Interviewer: The target is a DUF4160 domain-containing protein from Bacteroidota: MPVILRIKGFRFFFYSDEGFEPIHIHIEKAEKRGKIWLEPEYREDYLYGFTVGEVKDIRKIIDENIETLKSAWYEYFK

The starting binder is a 125-residue nanobody: QLQLQESGPGLVKPSETLSLTCTVSGGSDSGIWPSDGWIRQPPGKGLEWIGHISYSGNPFYNPSLENRVTISVDTSKNQFSLKLSSVTAADTAVYYCAREDYYDDEDGLKSRLYRGQGTLVTVSS

The two are predicted to dock like this:
Amino acid sequence: MPVILRIKGFRFFFYSDEGFEPIHIHIEKAEKRGKIWLEPEYREDYLYGFTVGEVKDIRKIIDENIETLKSAWYEYFK
Amino acid sequence: QLQLQESGPGLVKPSETLSLTCTVSGGSDSGIWPSDGWIRQPPGKGLEWIGHISYSGNPFYNPSLENRVTISVDTSKNQFSLKLSSVTAADTAVYYCAREDYYDDEDGLKSRLYRGQGTLVTVSS
Repeated sequence: MPVILRIKGFRFFFYSDEGFEPIHIHIEKAEKRGKIWLEPEYREDYLYGFTVGEVKDIRKIIDENIETLKSAWYEYFK
Repeated sequence: QLQLQESGPGLVKPSETLSLTCTVSGGSDSGIWPSDGWIRQPPGKGLEWIGHISYSGNPFYNPSLENRVTISVDTSKNQFSLKLSSVTAADTAVYYCAREDYYDDEDGLKSRLYRGQGTLVTVSS
């Protein structure tokens, strides 16, 4: 599983066997797990265990790094 | 170990509704898992994501199928289902149910996608 970003204790990654799904990103911090769709727009699939503040941080990090995340996905699954 | 089994008719007439059920057994008793969903593989082609439902109850469907797909969950029976309406020969495929679920690893709690063995559904004119 390629880890794309490590920021504020979050890991942003995708699984190598999910390339048939629309572009998305998984988030991990300790036992907390999330999945967010990146196209056509930011849409939360699930965010398990994260605090409200952490959810806001995740959104901001994704917004600030969206092109890096998308580029990594398309390069890996090309 | 977690096991998924597809069930439903192997033959469906054009214009009718394809209906499959996935029965999950052998999983953890945690009662929480990220998602339940469906994937298919048409003959000679790659895997195509159909859609899934997250544990929060939100469905997500492949846009190419969006108006024809419904995925439902029955937690009391540990089952989830696929309905694909108005089928044509293009919908002939091996259909897999799938669950993203947690497992314990030496490095902590992880998740992975578990798939059933697949069931061939043929749409016959």

How does it sit on the target?

Designer: It has no reliably predicted position. Every structure and binding outcome here comes from a prediction model, not from measurement. Numbering runs sequentially along each chain, without an antibody scheme.

Interviewer: The first trial is S35I, in the binder's CDR1 loop. What happens?

Designer: S35 has no contacts we can trust. The mutant ranks worse and is also unplaced, so contacts cannot explain the drop. The starting design remains the parent sequence, the one each mutation is made on.

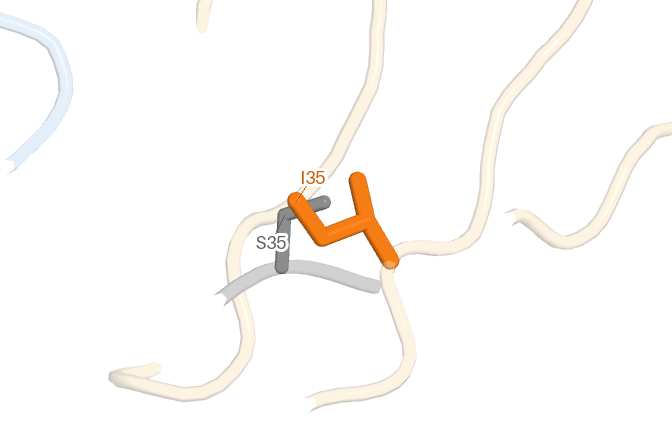
S35I, with no target residue near enough to draw; close-ups show the old side chain in gray, the new in orange and target residues in blue. In every panel, a dashed line is a polar contact in that particular model; the discussion ignores those that don't recur across predictions.

Interviewer: What about I32V, in the same loop?

Designer: I32 has no known partners either. Trimming it by a carbon leaves the ranking about level and the placement uncertain, so isoleucine stays.

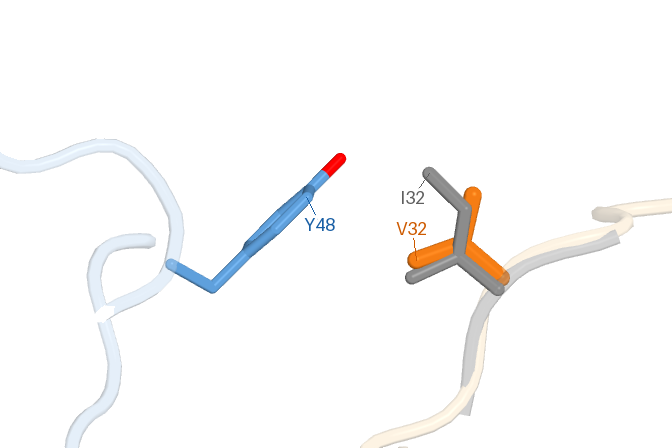
I32V, with target Y48.

Interviewer: And F60K, in CDR2?

Designer: This swaps an aromatic ring, whose contacts are undefined, for a flexible, positive side chain. It ranks lower, with no dependable pose to say why.

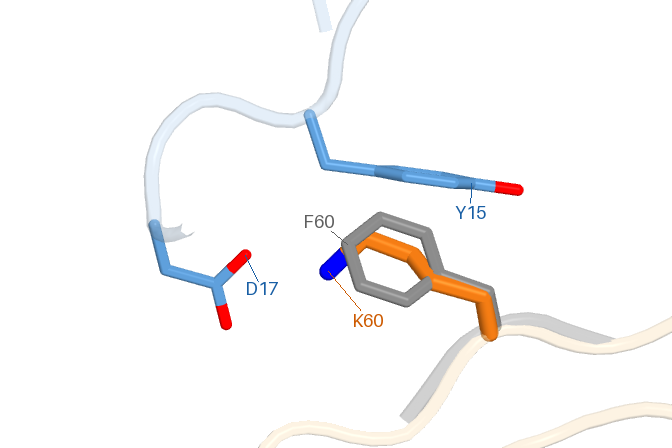
F60K near target Y15 and D17, with the old binder laid onto the new pose.

Interviewer: How does S54I, also in CDR2, fare?

Designer: S54 cannot be assigned a partner, and the bulkier, nonpolar isoleucine ranks about the same. The binder is still unsettled, and the mutation is dropped.

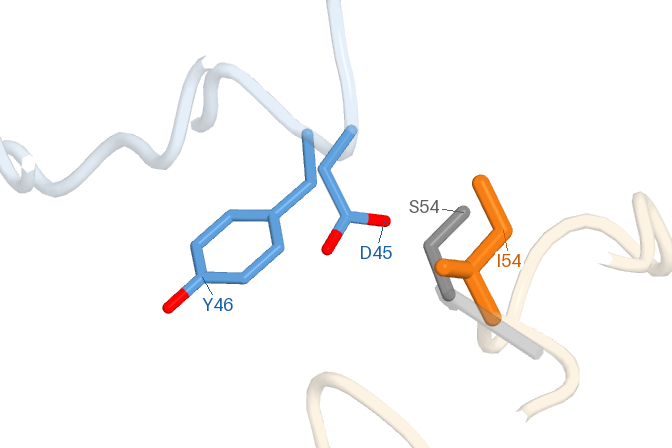
S54I, with target D45 and Y46.

Interviewer: Back in CDR1, what does W33F do?

Designer: W33 has no trustworthy contacts. With phenylalanine, the design ranks far better and becomes the parent sequence. It now has a defined pose, with F33 lying against target R33, Y46 and Y48. The smaller ring probably fits a patch of tyrosine rings and arginine chain that accommodates tryptophan poorly.

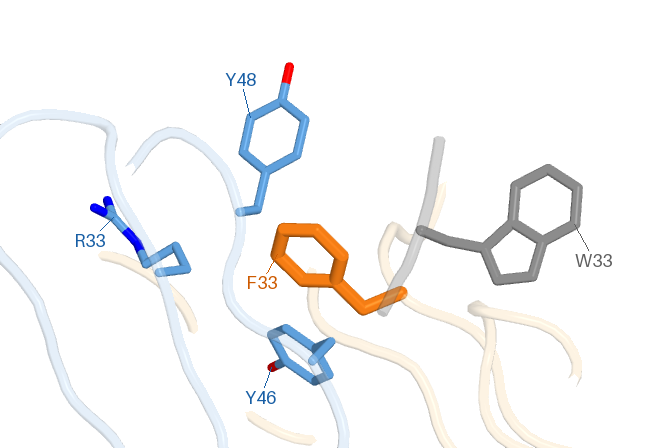
W33F, with target R33, Y46 and Y48.

Interviewer: On that parent sequence, what comes of S54N?

Designer: S54 hydrogen-bonds to the backbone and side chain of target D45. Asparagine ranks worse. It keeps those bonds, but the binder shifts and F33 loses its patch. Binder P34 and E100 now reach target Y46, and binder L47 meets target F20. In this pose, the longer side chain may keep its bonds only by displacing the binder.

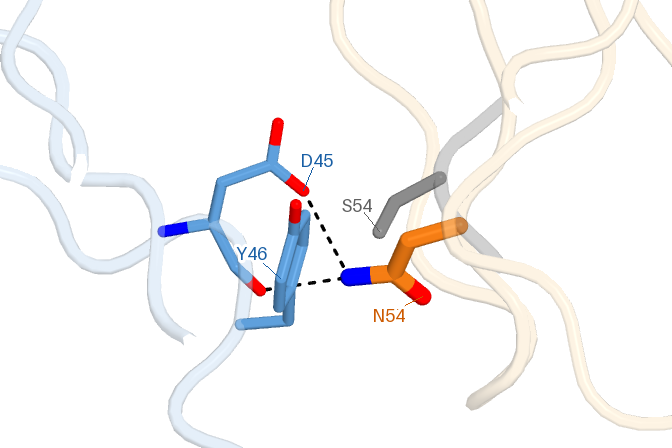
S54N, with target D45 and Y46.

Interviewer: What happens in CDR3 with Y102F?

Designer: Y102 rests against target Y15 and H26 and hydrogen-bonds to E18. Without its hydroxyl, the modelled interaction gets far weaker. The pose changes, with F102 moving onto target R33 and Y48 while binder F33 loses its contacts. New packing by binder I32, P34 and L47 does not compensate. The hydroxyl seems to help hold the ring in its place.

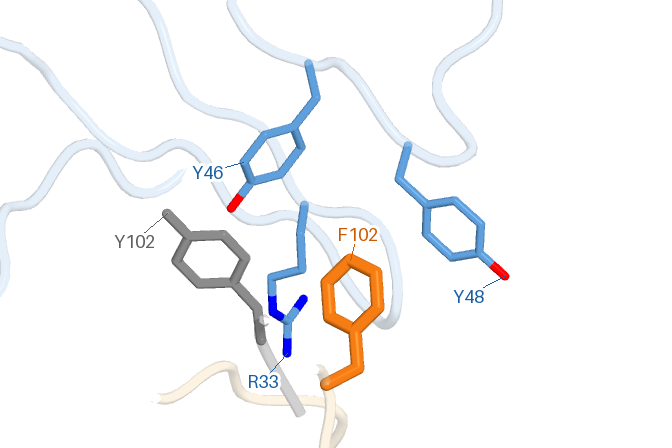
Y102F near target R33, Y46 and Y48, with the old binder laid onto the new pose.

Interviewer: And Y102S, which has a hydroxyl but no ring?

Designer: It replaces the same tyrosine on target Y15, H26 and E18, and ranks far lower. The binder no longer has a reliable placement. Together, these mutations suggest that the site needs both a ring for packing and a hydroxyl held far enough out to reach target E18.

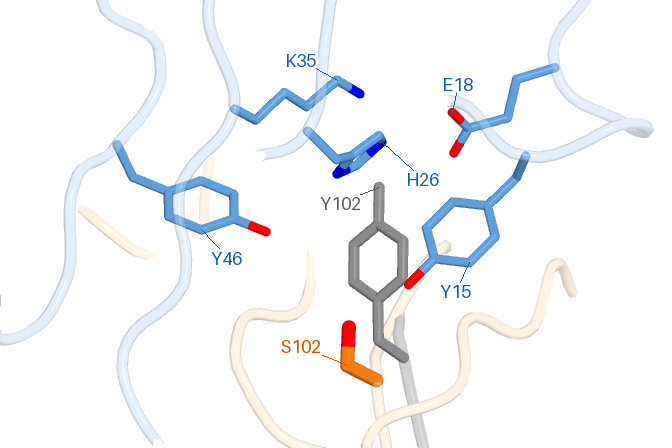
Y102S, with target Y15, E18, H26, K35 and Y46.

Interviewer: How does F33V compare with the parent sequence?

Designer: F33 lies on target R33, Y46 and Y48. Valine ranks far worse, and the pose becomes uncertain. A short, branched side chain probably cannot cover that patch. Given the tryptophan result, size and shape appear to matter beyond simply being hydrophobic.

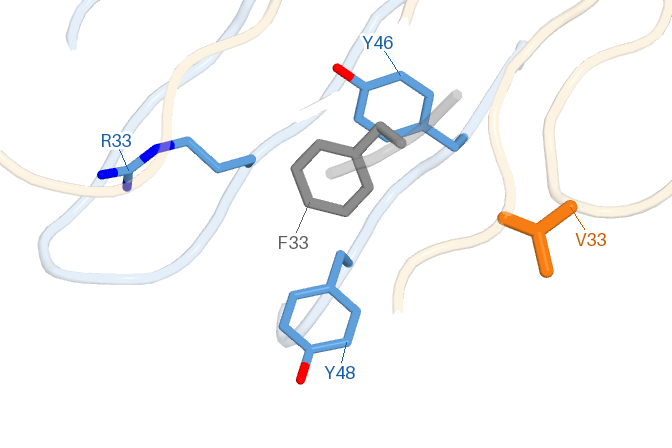
F33V laid onto the earlier design's pose, with target R33, Y46 and Y48.

Interviewer: What about K110P, in CDR3?

Designer: K110 only grazes target Y15. The mutant ranks lower. Proline makes similarly faint contact, but binder S54 loses its bond to the target D45 side chain, and binder P63 leaves target P40. Proline restricts the backbone, so it may act indirectly through the loop's shape.

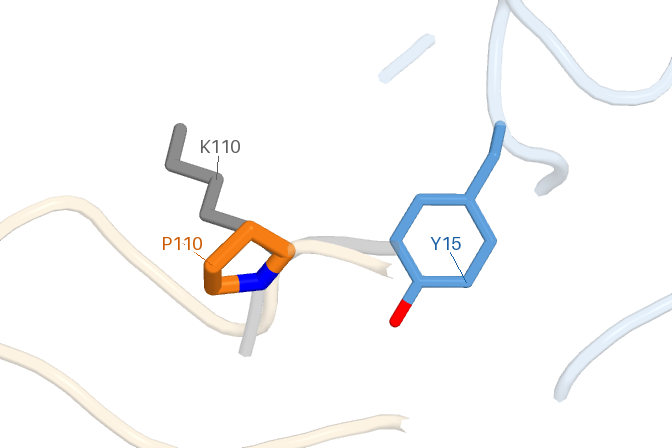
K110P, with target Y15.

Interviewer: What does S56F do in CDR2?

Designer: S56 hydrogen-bonds to the backbone of target D45. With phenylalanine, the modelled interaction gets much weaker. The ring settles on target Y46, which binder Y55 leaves, and binder S54 loses its bonds to target D45. Binder Y102 gains packing on target Y46, and binder D104 a salt bridge to target R33. Even so, the bulk likely disrupts CDR2's close fit along this strand. The parent sequence still carries only W33F.

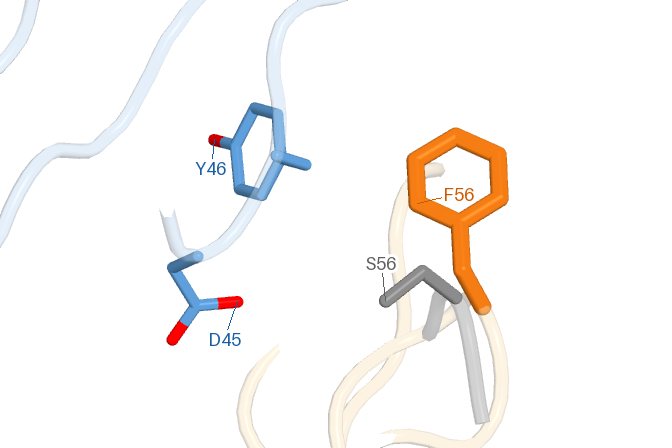
S56F, with target D45 and Y46.

Interviewer: And E100R, in CDR3?

Designer: E100 forms a salt bridge with target K35 but sits near target E18 and E21, which share its negative charge. Arginine ranks better and joins the parent sequence. It forms salt bridges with target D17, E18 and E21, lies against E18 and hydrogen-bonds to the D17 backbone. Binder S111 switches its hydrogen bond from target D17 to E18, and binder S54 trades its bond to the target D45 side chain for packing. Turning repulsion into attraction at this acidic loop probably outweighs the lost salt bridge.

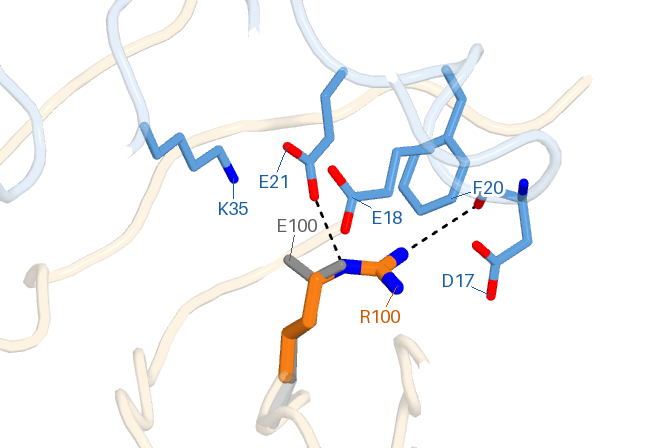
E100R, with target D17, E18, F20, E21 and K35.

Interviewer: How does S111F, in the same binder loop, turn out?

Designer: S111 touches target Y15 and hydrogen-bonds to E18. The mutant ranks far lower. Phenylalanine contacts target Y15 and D17 but cannot make that bond. Binder R100 loses its bond to the target D17 backbone, and binder S54 and Y55 lose packing, although binder D104 pairs with target R33. The ring may crowd a spot suited to a small, polar residue.

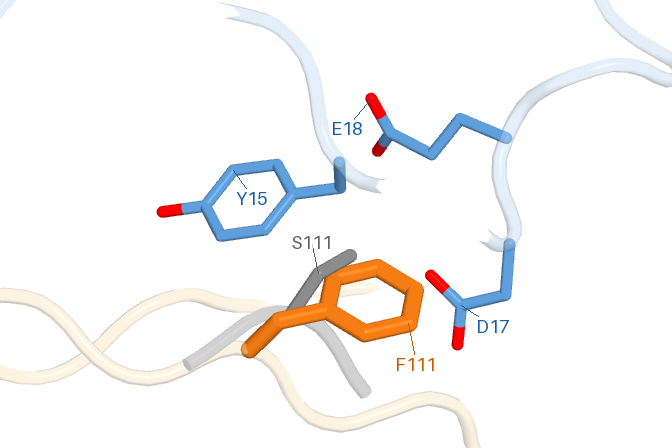
S111F, with target Y15, D17 and E18.

Interviewer: What about R100K?

Designer: R100 engages target D17, E18 and E21. Lysine leaves the ranking essentially unchanged, so arginine stays. K100 lies against target E18 and forms a salt bridge with it, while binder S111 gains a bond to target D17. Positive charge seems to matter more than arginine's wider network.

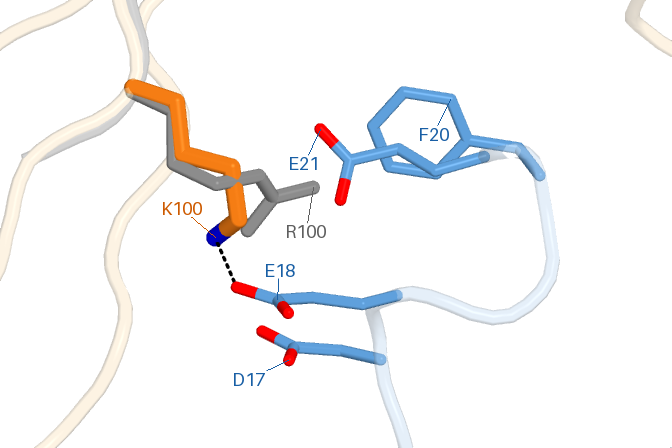
R100K, with target D17, E18, F20 and E21.

Interviewer: Returning to CDR2, what happens with F60D?

Designer: In this parent sequence, F60 nestles against target W37, R43, E44 and D45. Aspartate makes the modelled interaction far weaker. It touches and hydrogen-bonds to target W37 and forms a salt bridge with R43, but brings negative charge close to D45. Binder L47 and Y102 gain contacts, while S54 loses packing. The missing ring, perhaps along with repulsion, appears to cost more than the new contacts return.

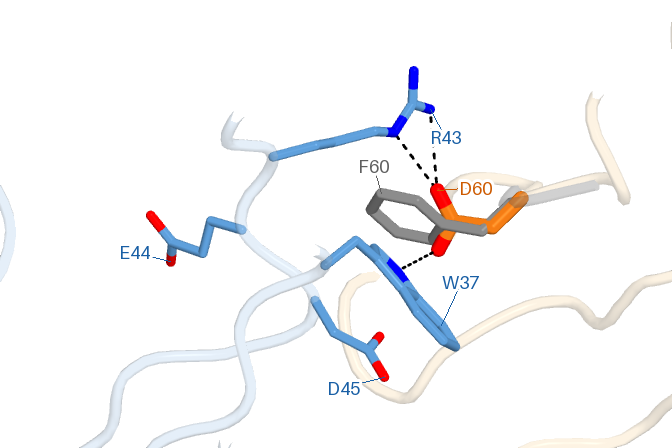
F60D, with target W37, R43, E44 and D45.

Interviewer: And F60W?

Designer: This enlarges the ring that sits on target W37 and R43 through D45. It ranks much worse. Tryptophan meets target P22 and W37, leaving the R43 to D45 stretch. Binder S54, N58 and D104 gain polar contacts, but R100, L109 and S111 lose hydrogen bonds to target D17, Y15 and E18, respectively. The larger ring probably seats differently and disturbs CDR3.

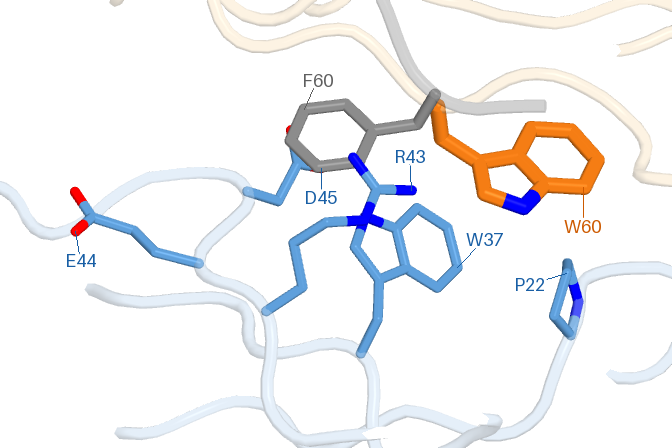
F60W, with target P22, W37, R43, E44 and D45.

Interviewer: Which design ranks highest overall?

Designer: W33F+E100R, which ranks far better than the start and has a confidently predicted interface. Its sequence is: QLQLQESGPGLVKPSETLSLTCTVSGGSDSGIFPSDGWIRQPPGKGLEWIGHISYSGNPFYNPSLENRVTISVDTSKNQFSLKLSSVTAADTAVYYCARRDYYDDEDGLKSRLYRGQGTLVTVSS

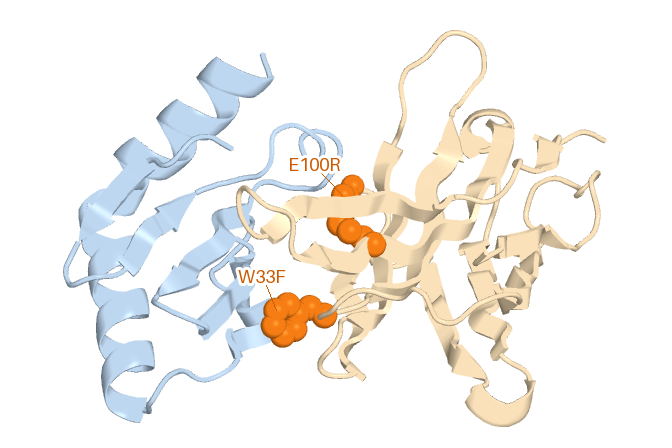
The whole final complex, with the target pale blue, the binder pale orange and the W33F+E100R side chains as orange spheres.

Interviewer: So what does this target want from a binder?

Designer: The predictions favor aromatic rings of a particular size. Phenylalanine suits binder position 33, against target R33, Y46 and Y48, and position 60, against target W37 and R43 through D45. Tyrosine suits position 102, where it reaches target Y15, H26 and E18.

They also favor a positive charge, arginine or lysine, at binder position 100, facing the target's acidic loop. Small hydrogen-bonding serines fit binder positions 54 and 56, along the target D45 backbone, and 111, beside target E18. Binder I39, W49, H52, Y55, P63 and L109 complete the interface, though no trial tests them.

The things to avoid in the binder are tryptophan or valine at 33, charge or a larger ring at 60, negative charge at 100, and losing either the ring or the hydroxyl at 102. Bulky rings at 56 and 111, asparagine at 54 and proline at 110 also rank lower. In these models, new contacts often fail to make up for disturbing the existing fit.